# An antibody Fv against a Stentor coeruleus BAH domain-containing protein

Target, the BAH domain-containing protein of Stentor coeruleus: MSISMIRKKIEYKKVIINSETYRVGDSVKINERKDDCLYAEILSFWQDGLKPDAYAKVRWYFKPSEIFEEIPDFISAAELMTSNVEQNITVQSIYDRVTVLNLSDYHENDLVDDNIMFSRSLYDPRLKVLRPPLSQWKRVCVCESILNPDEVYVGCDGCFGFFHPECVIAPDDKEYICDKCSKAQKN

Starting Fv, numbered sequentially within each chain: VH: QVQLQQSGPELVRPGVSVKISCKGSGYTFTDSIIHWVKQSHAKSLEWIGVFFVRKGNANYNQKFKGRATMTVDKSSSTAYMELARLTSEDSAIYYCARTDVLEADNRIMDYWGQGTSVTVSS VL: DIVLTQSPASLAVSLGQRATISCRASESLNFKGVDQLNWFQQKPGQPPKLLISAADVRESGVPARFIGSGSGTDFSLNIHPVEEDDTAMYFCQQGLQRPRTFGGGTKLEIK

Modelled complex:
């Protein structure tokens, strides 16, 4: 029964910061340094019973600027990479919520919102690899570029592929049929 | 296989410029970032800067800004670094090194040229 | 600029023994739980070669006797057992911010 037995961690499912409630499972914006916005998923909240500060255990998202020296043209402005990297931060660093969708759900939403982001790949910052790797990301159009949901595409009514308006000639008043589908129809 | 082949040794007088070439092969040159690094007589390494081949722009270490000029010739897959107003302190080995922008391995200089020795004589 | 301070500047080690090289950063290299510190080996007459990234991740083909460790501002490279082929300069390098910076180097010689 020594003094060393009095320290215990206390876990919480939610915290209130500046009149906003944040819960375990929320994705959040974090301002821990400078003007740069960081993103993470909350895994737990906790407090050391002897210390006044509360902490959040988070799982980091990575921005494309944190991965690439030069961001490829096919990377969306709303893109994040998930990770398995966990870290404790002070709860005072949390300042807003964000929604992080998968690619298909994001592509089906028409709303442009600074608080809606998406992910299609996991980044391992120790090995510096993406899973799936860029070579396995979906490609579209005759140019075989990686799908970027920020771009406008013309749909082929034959195969339902996506094509850049500048890469093909699409009629204004008619359905669009790509060259491959057009050849298949003739014979 | 990735290879970076640099131009040969230079012996020059103070006050002139030197232009070093770095020819890449075994990869798509426009999918790369080319770094330049100085290794002085004391064997210390200094990062000069990086050239973003696809976009055609550069980012320089402030220490070399205004003296170093990095360029590329995409048709020959060759990067260049020109260093002006040379002094004896510029006597060093100069390396090019690359990073592939289409891989997520974006902070590592994974392939290096053999180095170009520059000697500035009095 | 982030300053990396290596010690010792020179090290002579008998075959089969342990070599320990230290690198201290002027500010934390940790970013989202990962330390942005690399180790390079430069054998005589050769360009630098990457050995270790992320403080402790060996690159492909690097023998297990090369062990990186440390976090935040204090890092080390251990080589055990030391072999004749390990005669080289060793440099730490930070990948956290521009300009990229290197430690002053450590010369390893085999007695």
């Amino acid at each position: 029964m020594s003094i060393s037995m009095i320290r215990k961690k206390i876990e919480y499912k939610k915290v209130i910061i500046n009149s906003e409630t944040y819960r375990v499972g929320d994705s959040v914006k974090i301002n821990e340094r400078k003007d740069d916005c960081l993103y993470a998923e909350i895994l737990s909240f906790w407090q050391d019973g002897l210390k006044p500060d509360a902490y959040a255990k988070v799982r980091w998202y990575f921005k494309p600027s944190e991965i690439f020296e030069e961001i490829p043209d096919f990377i969306s402005a709303a893109e994040l990479m998930t990770s398995n990297v966990e870290q404790n931060i002070t709860v005072q660093s949390i300042y807003d919520r964000v929604t992080v969708l998968n690619l298909s759900d994001y592509h089906e939403n028409d709303l442009v919102d600074d608080n809606i982001m998406f992910s299609r790949s996991l980044y391992d910052p120790r090995l510096k690899v993406l899973r799936p790797p860029l070579s396995q990301w979906k490609r579209v159009c005759v140019c075989e570029s990686i799908l970027n949901p920020d771009e406008v595409y013309v749909g082929c009514d034959g195969c339902f592929g996506f094509f850049h308006p500048e890469c093909v000639i699409a009629p204004d008043d008619k359905e669009y049929i790509c060259d491959k589908c057009s050849k298949a129809q003739k014979n | 296989q990735v290879q970076l082949q640099q131009s040969g040794p230079e012996l020059v007088r103070p006050g002139v410029s030197v232009k070093i070439s770095c020819k890449g092969s075994g990869y798509t040159f426009t999918d790369s970032i080319i770094h330049w690094v100085k290794q002085s007589h004391a064997k210390s390494l200094e990062w000069i800067g990086v050239f973003f081949v696809r976009k055609g722009n550069a980012n320089y270490n402030q220490k070399f800004k205004g003296r170093a000029t990095m360029t590329v010739d995409k048709s020959s897959s060759t990067a260049y670094m020109e260093l002006a107003r040379l002094t004896s302190e510029d006597s060093a080995i100069y390396y090019c090194a690359r990073t592939d922008v289409l891989e997520a391995d974006n902070r590592i200089m994974d392939y290096w040229g053999q180095g170009t020795s520059v000697t500035v004589s009095s | 600029d982030i300053v990396l301070t290596q010690s010792p500047a020179s090290l002579a080690v008998s075959l089969g023994q342990r070599a320990t090289i230290s690198c201290r950063a002027s500010e934390s290299l940790n970013f989202k739980g990962v330390d942005q510190l690399n180790w390079f080996q430069q054998k005589p007459g050769q360009p630098p070669k990457l050995l270790i990234s992320a403080a402790d991740v060996r690159e492909s083909g690097v023998p297990a006797r090369f062990i990186g460790s440390g976090s935040g501002t204090d890092f080390s490279l251990n080589i055990h057992p030391v072999e004749e082929d390990d005669t080289a300069m060793y440099f730490c390098q930070q990948g956290l911010q521009r300009p990229r910076t290197f430690g002053g180097g450590t010369k390893l010689e085999i007695k």

All structures and binding effects described here were model predictions, and experiments might show something different.

## Heavy-chain CDR-H2 and CDR-H3

Heavy-chain Phe52Met + Asn106Ile was predicted to be harmless, performing about as well as the template (the best design so far, here the starting Fv). In CDR-H2, Phe52 had rested against target Glu69 and Glu70, whereas methionine reached only Glu70. In CDR-H3, Ile106 kept the asparagine's contact with target Phe68 and added Ile67, a reasonable partner for a branched hydrocarbon. Gains and losses may have balanced, and neither substitution was kept.

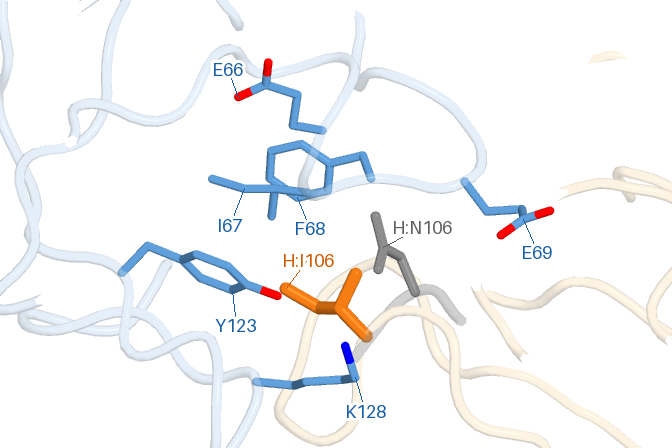
Heavy-chain Asn106Ile near target Ile67, Phe68 and Glu69, with the old side chain gray, the new one orange and target residues blue. The close-ups each come from a single predicted structure, whose polar contacts are dashed; the text counts only contacts that most of the models share.

Heavy-chain Arg54Gly left predicted affinity essentially unchanged. The arginine, in CDR-H2, had formed a salt bridge with target Asp73, and glycine made no lasting contact. The ion pair thus appeared dispensable, perhaps because water competes well for charged groups at a protein surface. The template retained Arg54.

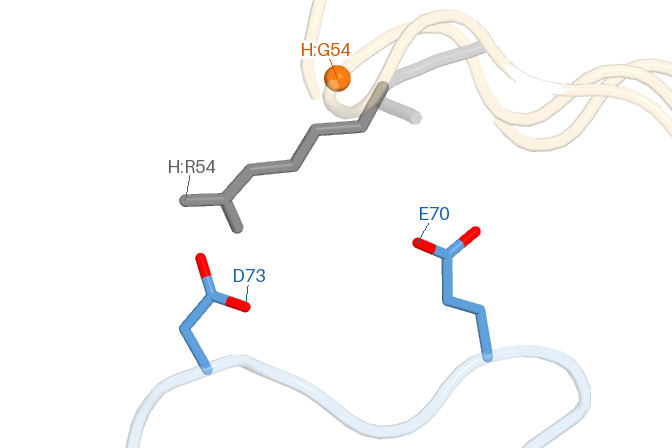
Heavy-chain Arg54Gly with target Glu70 and Asp73.

## Light-chain CDR-L1 and other binding-site positions

Light-chain Lys32Thr was expected to hurt severely. This CDR-L1 lysine had lain against target Trp60 and Phe62, hydrogen-bonded to the backbone of Tyr61 and formed a salt bridge with Glu66. Lysine suits such a site because its methylene groups can cover aromatic rings while its charged tip reaches oxygen atoms. Threonine, short and neutral, probably could do neither job. No reliable binding orientation emerged, and the variant was dropped.

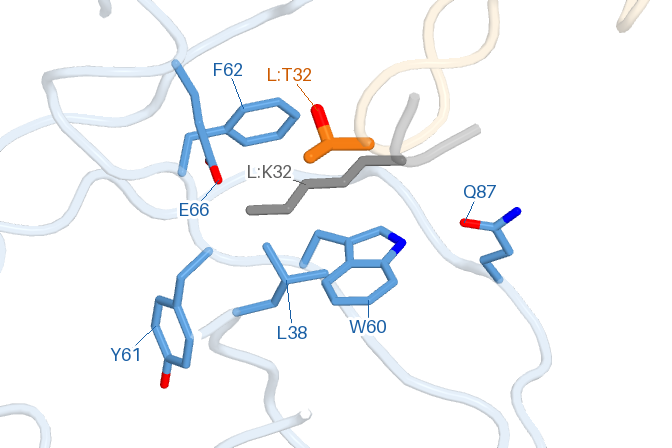
Light-chain Lys32Thr, laid onto the earlier design's pose, with target Trp60, Tyr61, Phe62 and Glu66.

Heavy-chain Arg54Leu + Asn106Ile underperformed badly in silico and was discarded. The template residues had contacted target Asp73 and Phe68, respectively, but the variant could not be placed on the target with confidence. Loss of the salt bridge was an unlikely explanation by itself, since glycine had been tolerated at position 54, and Ile106 had been tolerated alongside Met52. Leucine beside an acidic loop, or this particular pairing, may have been responsible.

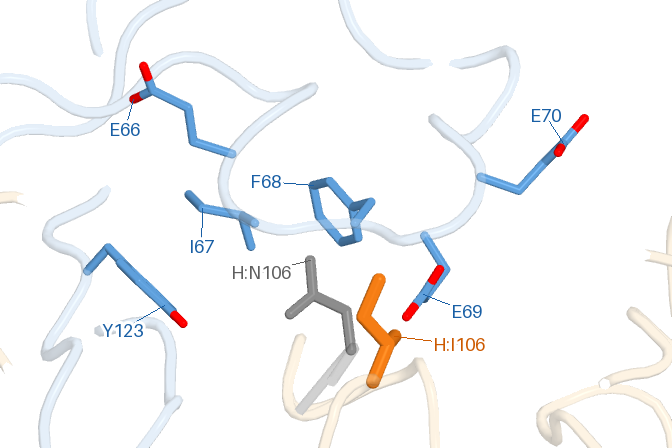
Heavy-chain Asn106Ile with target Ile67, Phe68, Glu69 and Glu70.

With light-chain Phe31Arg, predicted affinity was much lower. Phe31, in CDR-L1, had leaned against target Glu66. Although arginine might seem a natural partner for glutamate, the modelled complex became too uncertain to read. The ring may have supplied a shape that a flexible cation could not, or may have helped position the neighboring light-chain Lys32. Phenylalanine stayed.

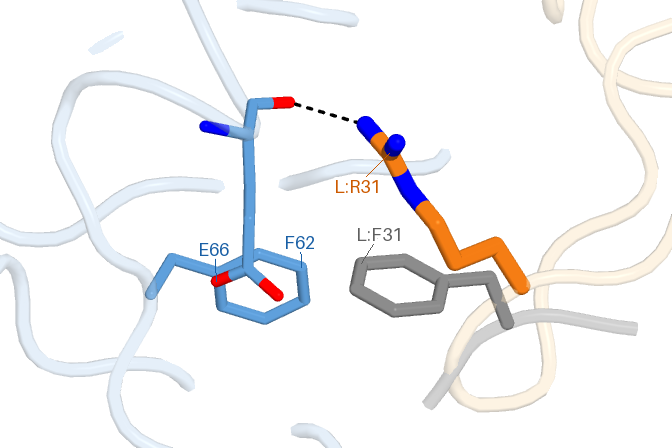
Light-chain Phe31Arg with target Phe62 and Glu66.

Light-chain Ser53Gly was predicted to be neutral. This framework serine had only grazed target Arg126, and glycine made no persistent contact. So peripheral a side chain apparently contributed little, and the template was unchanged.

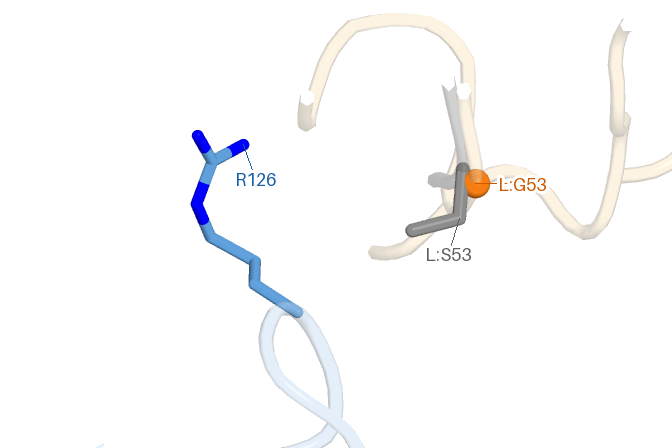
Light-chain Ser53Gly beside target Arg126.

## The target's Glu69–Phe74 loop and nearby surfaces

Heavy-chain Phe52Tyr + light-chain Gly33Ile outperformed the template in silico. In CDR-L1, Gly33 had offered a backbone hydrogen bond to target Gln87; isoleucine instead settled against Val85 and Gln87, plausibly covering surface that glycine had left bare. Tyr52 kept the ring's contact with target Glu70 but lost that with Glu69. Nearby, heavy-chain His35 met Glu69, Asn57 hydrogen-bonded to Glu70, and Lys55 shifted from Glu70 to Asp73. Neither substitution was tested alone, so the credit could not be divided. Both passed into the new template.

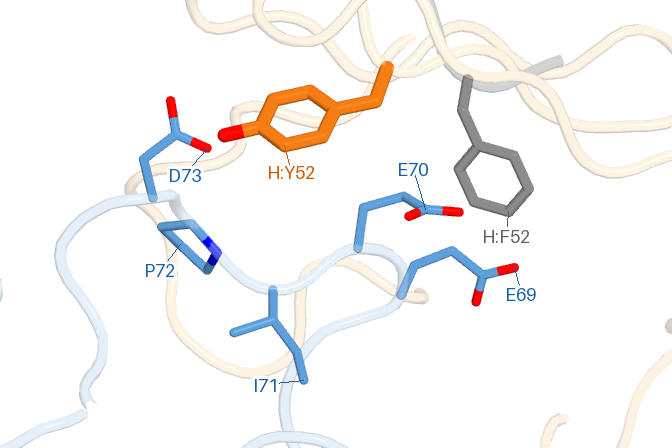
Heavy-chain Phe52Tyr along the target loop from Glu69 to Asp73.

Heavy-chain Leu102Tyr was predicted to be helpful. This CDR-H3 leucine had touched target Phe74 and Leu134, and tyrosine kept Phe74 while exchanging Leu134 for Ile146. The larger, flat side chain probably fitted this hydrophobic patch better. CDR-H2 also adjusted: heavy-chain Tyr52 gained a hydrogen bond to the backbone of target Asp73, and Arg54 replaced Lys55 as that aspartate's salt-bridge partner, while Asn57 lost its hydrogen bond to Glu70. The benefit may therefore have been partly indirect. This variant became the template.

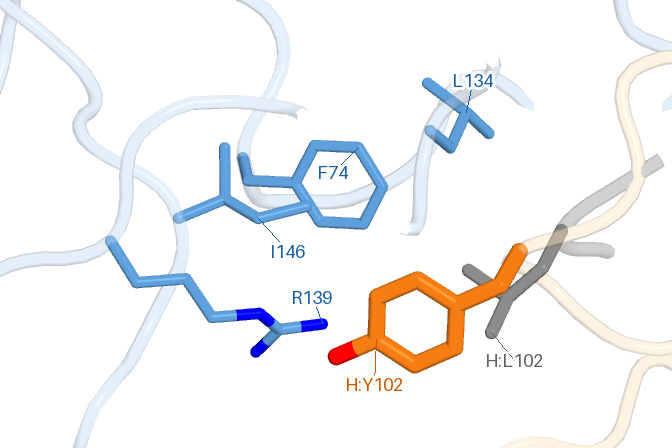
Heavy-chain Leu102Tyr among target Phe74, Leu134, Arg139 and Ile146.

## Light-chain CDR-L3 and the heavy-chain loops

Predicted affinity was lower for heavy-chain Ile108Leu + light-chain Arg98Lys. In CDR-L3, Arg98 had formed salt bridges with target Glu69 and Glu70 and a hydrogen bond to the Glu69 backbone. Lysine preserved only the Glu69 salt bridge, consistent with its compact amino group spanning fewer partners than a guanidinium. Heavy-chain Tyr52 also moved from target Pro72 and the Asp73 backbone toward Glu69. In CDR-H3, Leu108 reached target Lys128, where isoleucine had made no stable contact, but the pair was rejected.

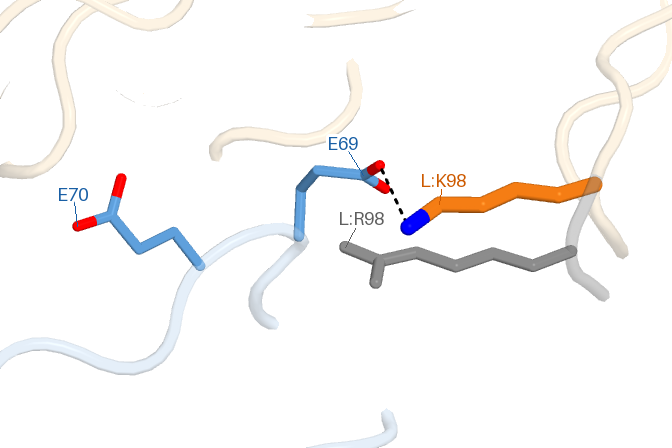
Light-chain Arg98Lys with target Glu69 and Glu70.

Light-chain Gly95Ile + Arg98Lys was expected to hurt and was not carried forward. Position 95, in CDR-L3, had no sustained target contact with either residue. Lys98 again held only target Glu69, heavy-chain Tyr52 made the same shift, and heavy-chain Arg54 lost its salt bridge to Asp73. The repeated pattern pointed toward the lysine, although an effect of isoleucine on loop shape remained possible.

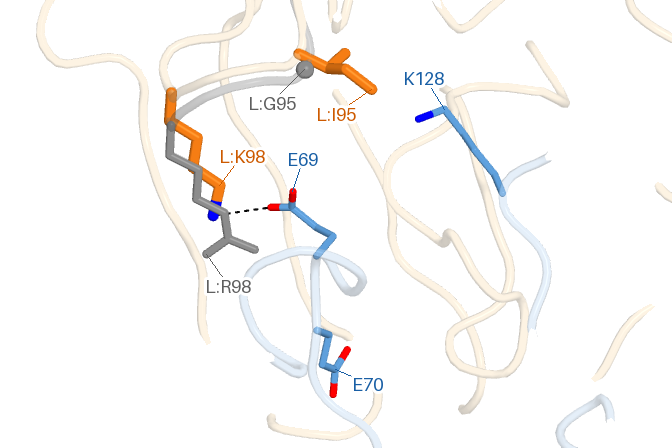
Light-chain Arg98Lys + Gly95Ile with target Glu69, Glu70 and Lys128.

Heavy-chain Arg107Lys was predicted to be strongly harmful. This CDR-H3 arginine had no steady hold on the target in the template, and lysine merely brushed target Lys128, so direct contacts did not explain the result. Elsewhere, heavy-chain Ala104 lost target Val129 and Leu130, and Tyr52 lost its bond to the Asp73 backbone. Arg107, which was retained, may have supported the conformation of its loop.

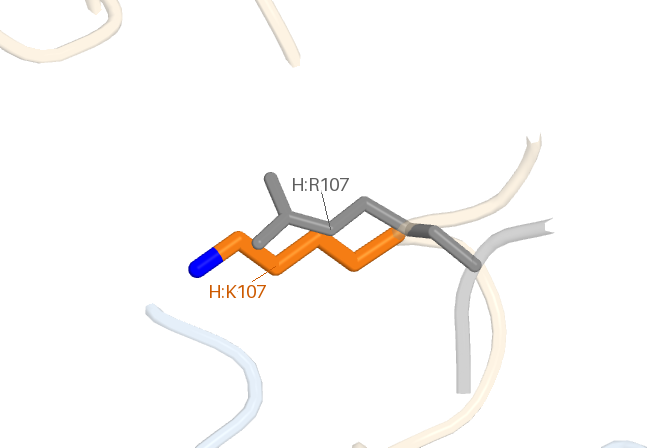
Heavy-chain Arg107Lys, with no target residue close enough to be drawn.

Heavy-chain Asp105Ser + light-chain Arg98Lys underperformed in silico and was set aside. Position 105, in CDR-H3, traded a glancing contact with target Lys128 for an equally faint one with Ile67. Lys98 once more lacked the arginine's bonds to target Glu70 and the Glu69 backbone. Similar losses alongside three different partners made Arg98Lys the likeliest cause, though it was never tested alone.

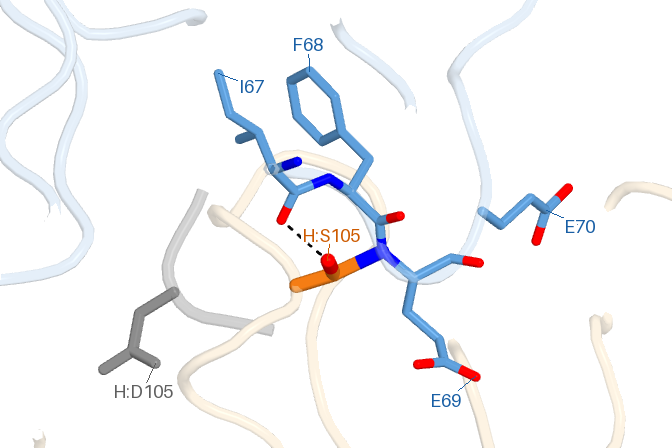
Heavy-chain Asp105Ser near target Ile67, Phe68, Glu69 and Glu70, with the old binder laid onto the new pose.

For light-chain Arg100Ala, predicted affinity was far lower. The CDR-L3 arginine had formed a salt bridge with target Glu69, which alanine could not replace. Heavy-chain Tyr52 again slipped from target Pro72 and Asp73 toward Glu69, and heavy-chain Arg54 lost Asp73. This suggested that Arg100 both balanced the glutamate's charge and helped hold the acidic loop in register against the heavy chain. The template kept it.

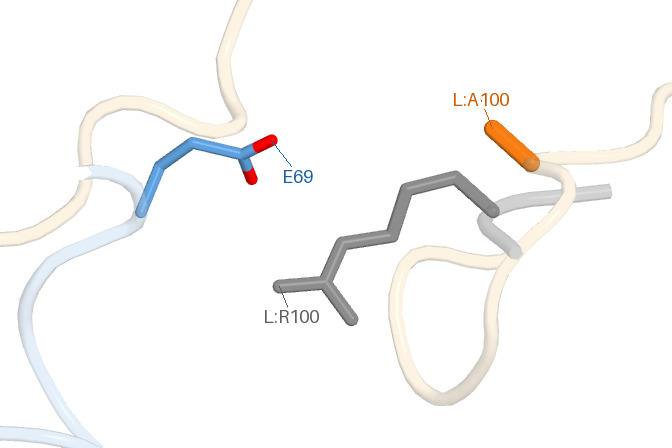
Light-chain Arg100Ala with target Glu69.

Heavy-chain Asn57Thr was predicted to be harmless but offered no advantage. In the template, this CDR-H2 asparagine only skimmed target Glu70, and threonine made no lasting contact. Heavy-chain Ala104 gained target Phe68 and lost Val129, apparently an even exchange. The substitution was not adopted.

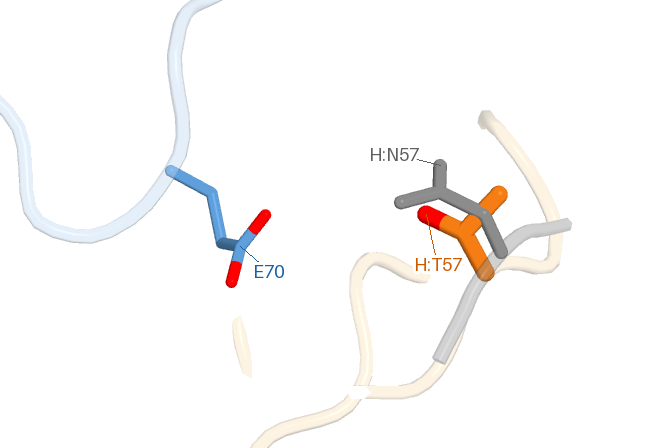
Heavy-chain Asn57Thr beside target Glu70.

## The assembled interface

The best design carried heavy-chain Phe52Tyr + Leu102Tyr and light-chain Gly33Ile. It far outperformed the starting Fv in silico, and its interface was modelled with confidence.

Its sequence: VH: QVQLQQSGPELVRPGVSVKISCKGSGYTFTDSIIHWVKQSHAKSLEWIGVFYVRKGNANYNQKFKGRATMTVDKSSSTAYMELARLTSEDSAIYYCARTDVYEADNRIMDYWGQGTSVTVSS VL: DIVLTQSPASLAVSLGQRATISCRASESLNFKIVDQLNWFQQKPGQPPKLLISAADVRESGVPARFIGSGSGTDFSLNIHPVEEDDTAMYFCQQGLQRPRTFGGGTKLEIK

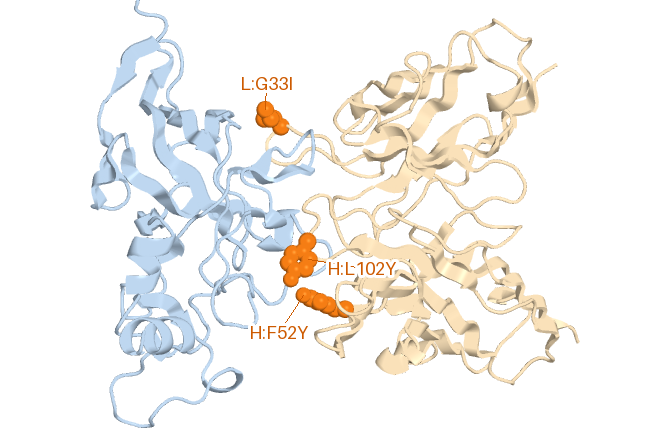
The whole final complex, with the target pale blue, the binder pale orange and side chains that differ from the start as orange spheres.

## What the target wanted from a binder

The predictions favored arginines at light-chain positions 98 and 100, facing the acidic loop around target Glu69 and Glu70. At target Trp60, Phe62 and Glu66, they favored the long, charged light-chain Lys32 with the aromatic Phe31 beside it. Heavy-chain Arg107 also mattered, despite having no stable target contact in the best design.

Added bulk was favored where it found a complementary surface: heavy-chain Tyr102 against target Phe74 and Ile146 and, as a pair, heavy-chain Tyr52 along Glu70 to Asp73 with light-chain Ile33 against Val85 and Gln87. Heavy-chain positions 54 and 57 and light-chain position 53 each accepted a small residue without predicted gain or loss.

The predictions argued against shortening light-chain Lys32 or Arg100, replacing light-chain Phe31 with arginine, and combining heavy-chain Leu54 with Ile106. They also disfavored lysine at heavy-chain position 107 and probably at light-chain position 98, where preserving the charge did not preserve predicted affinity.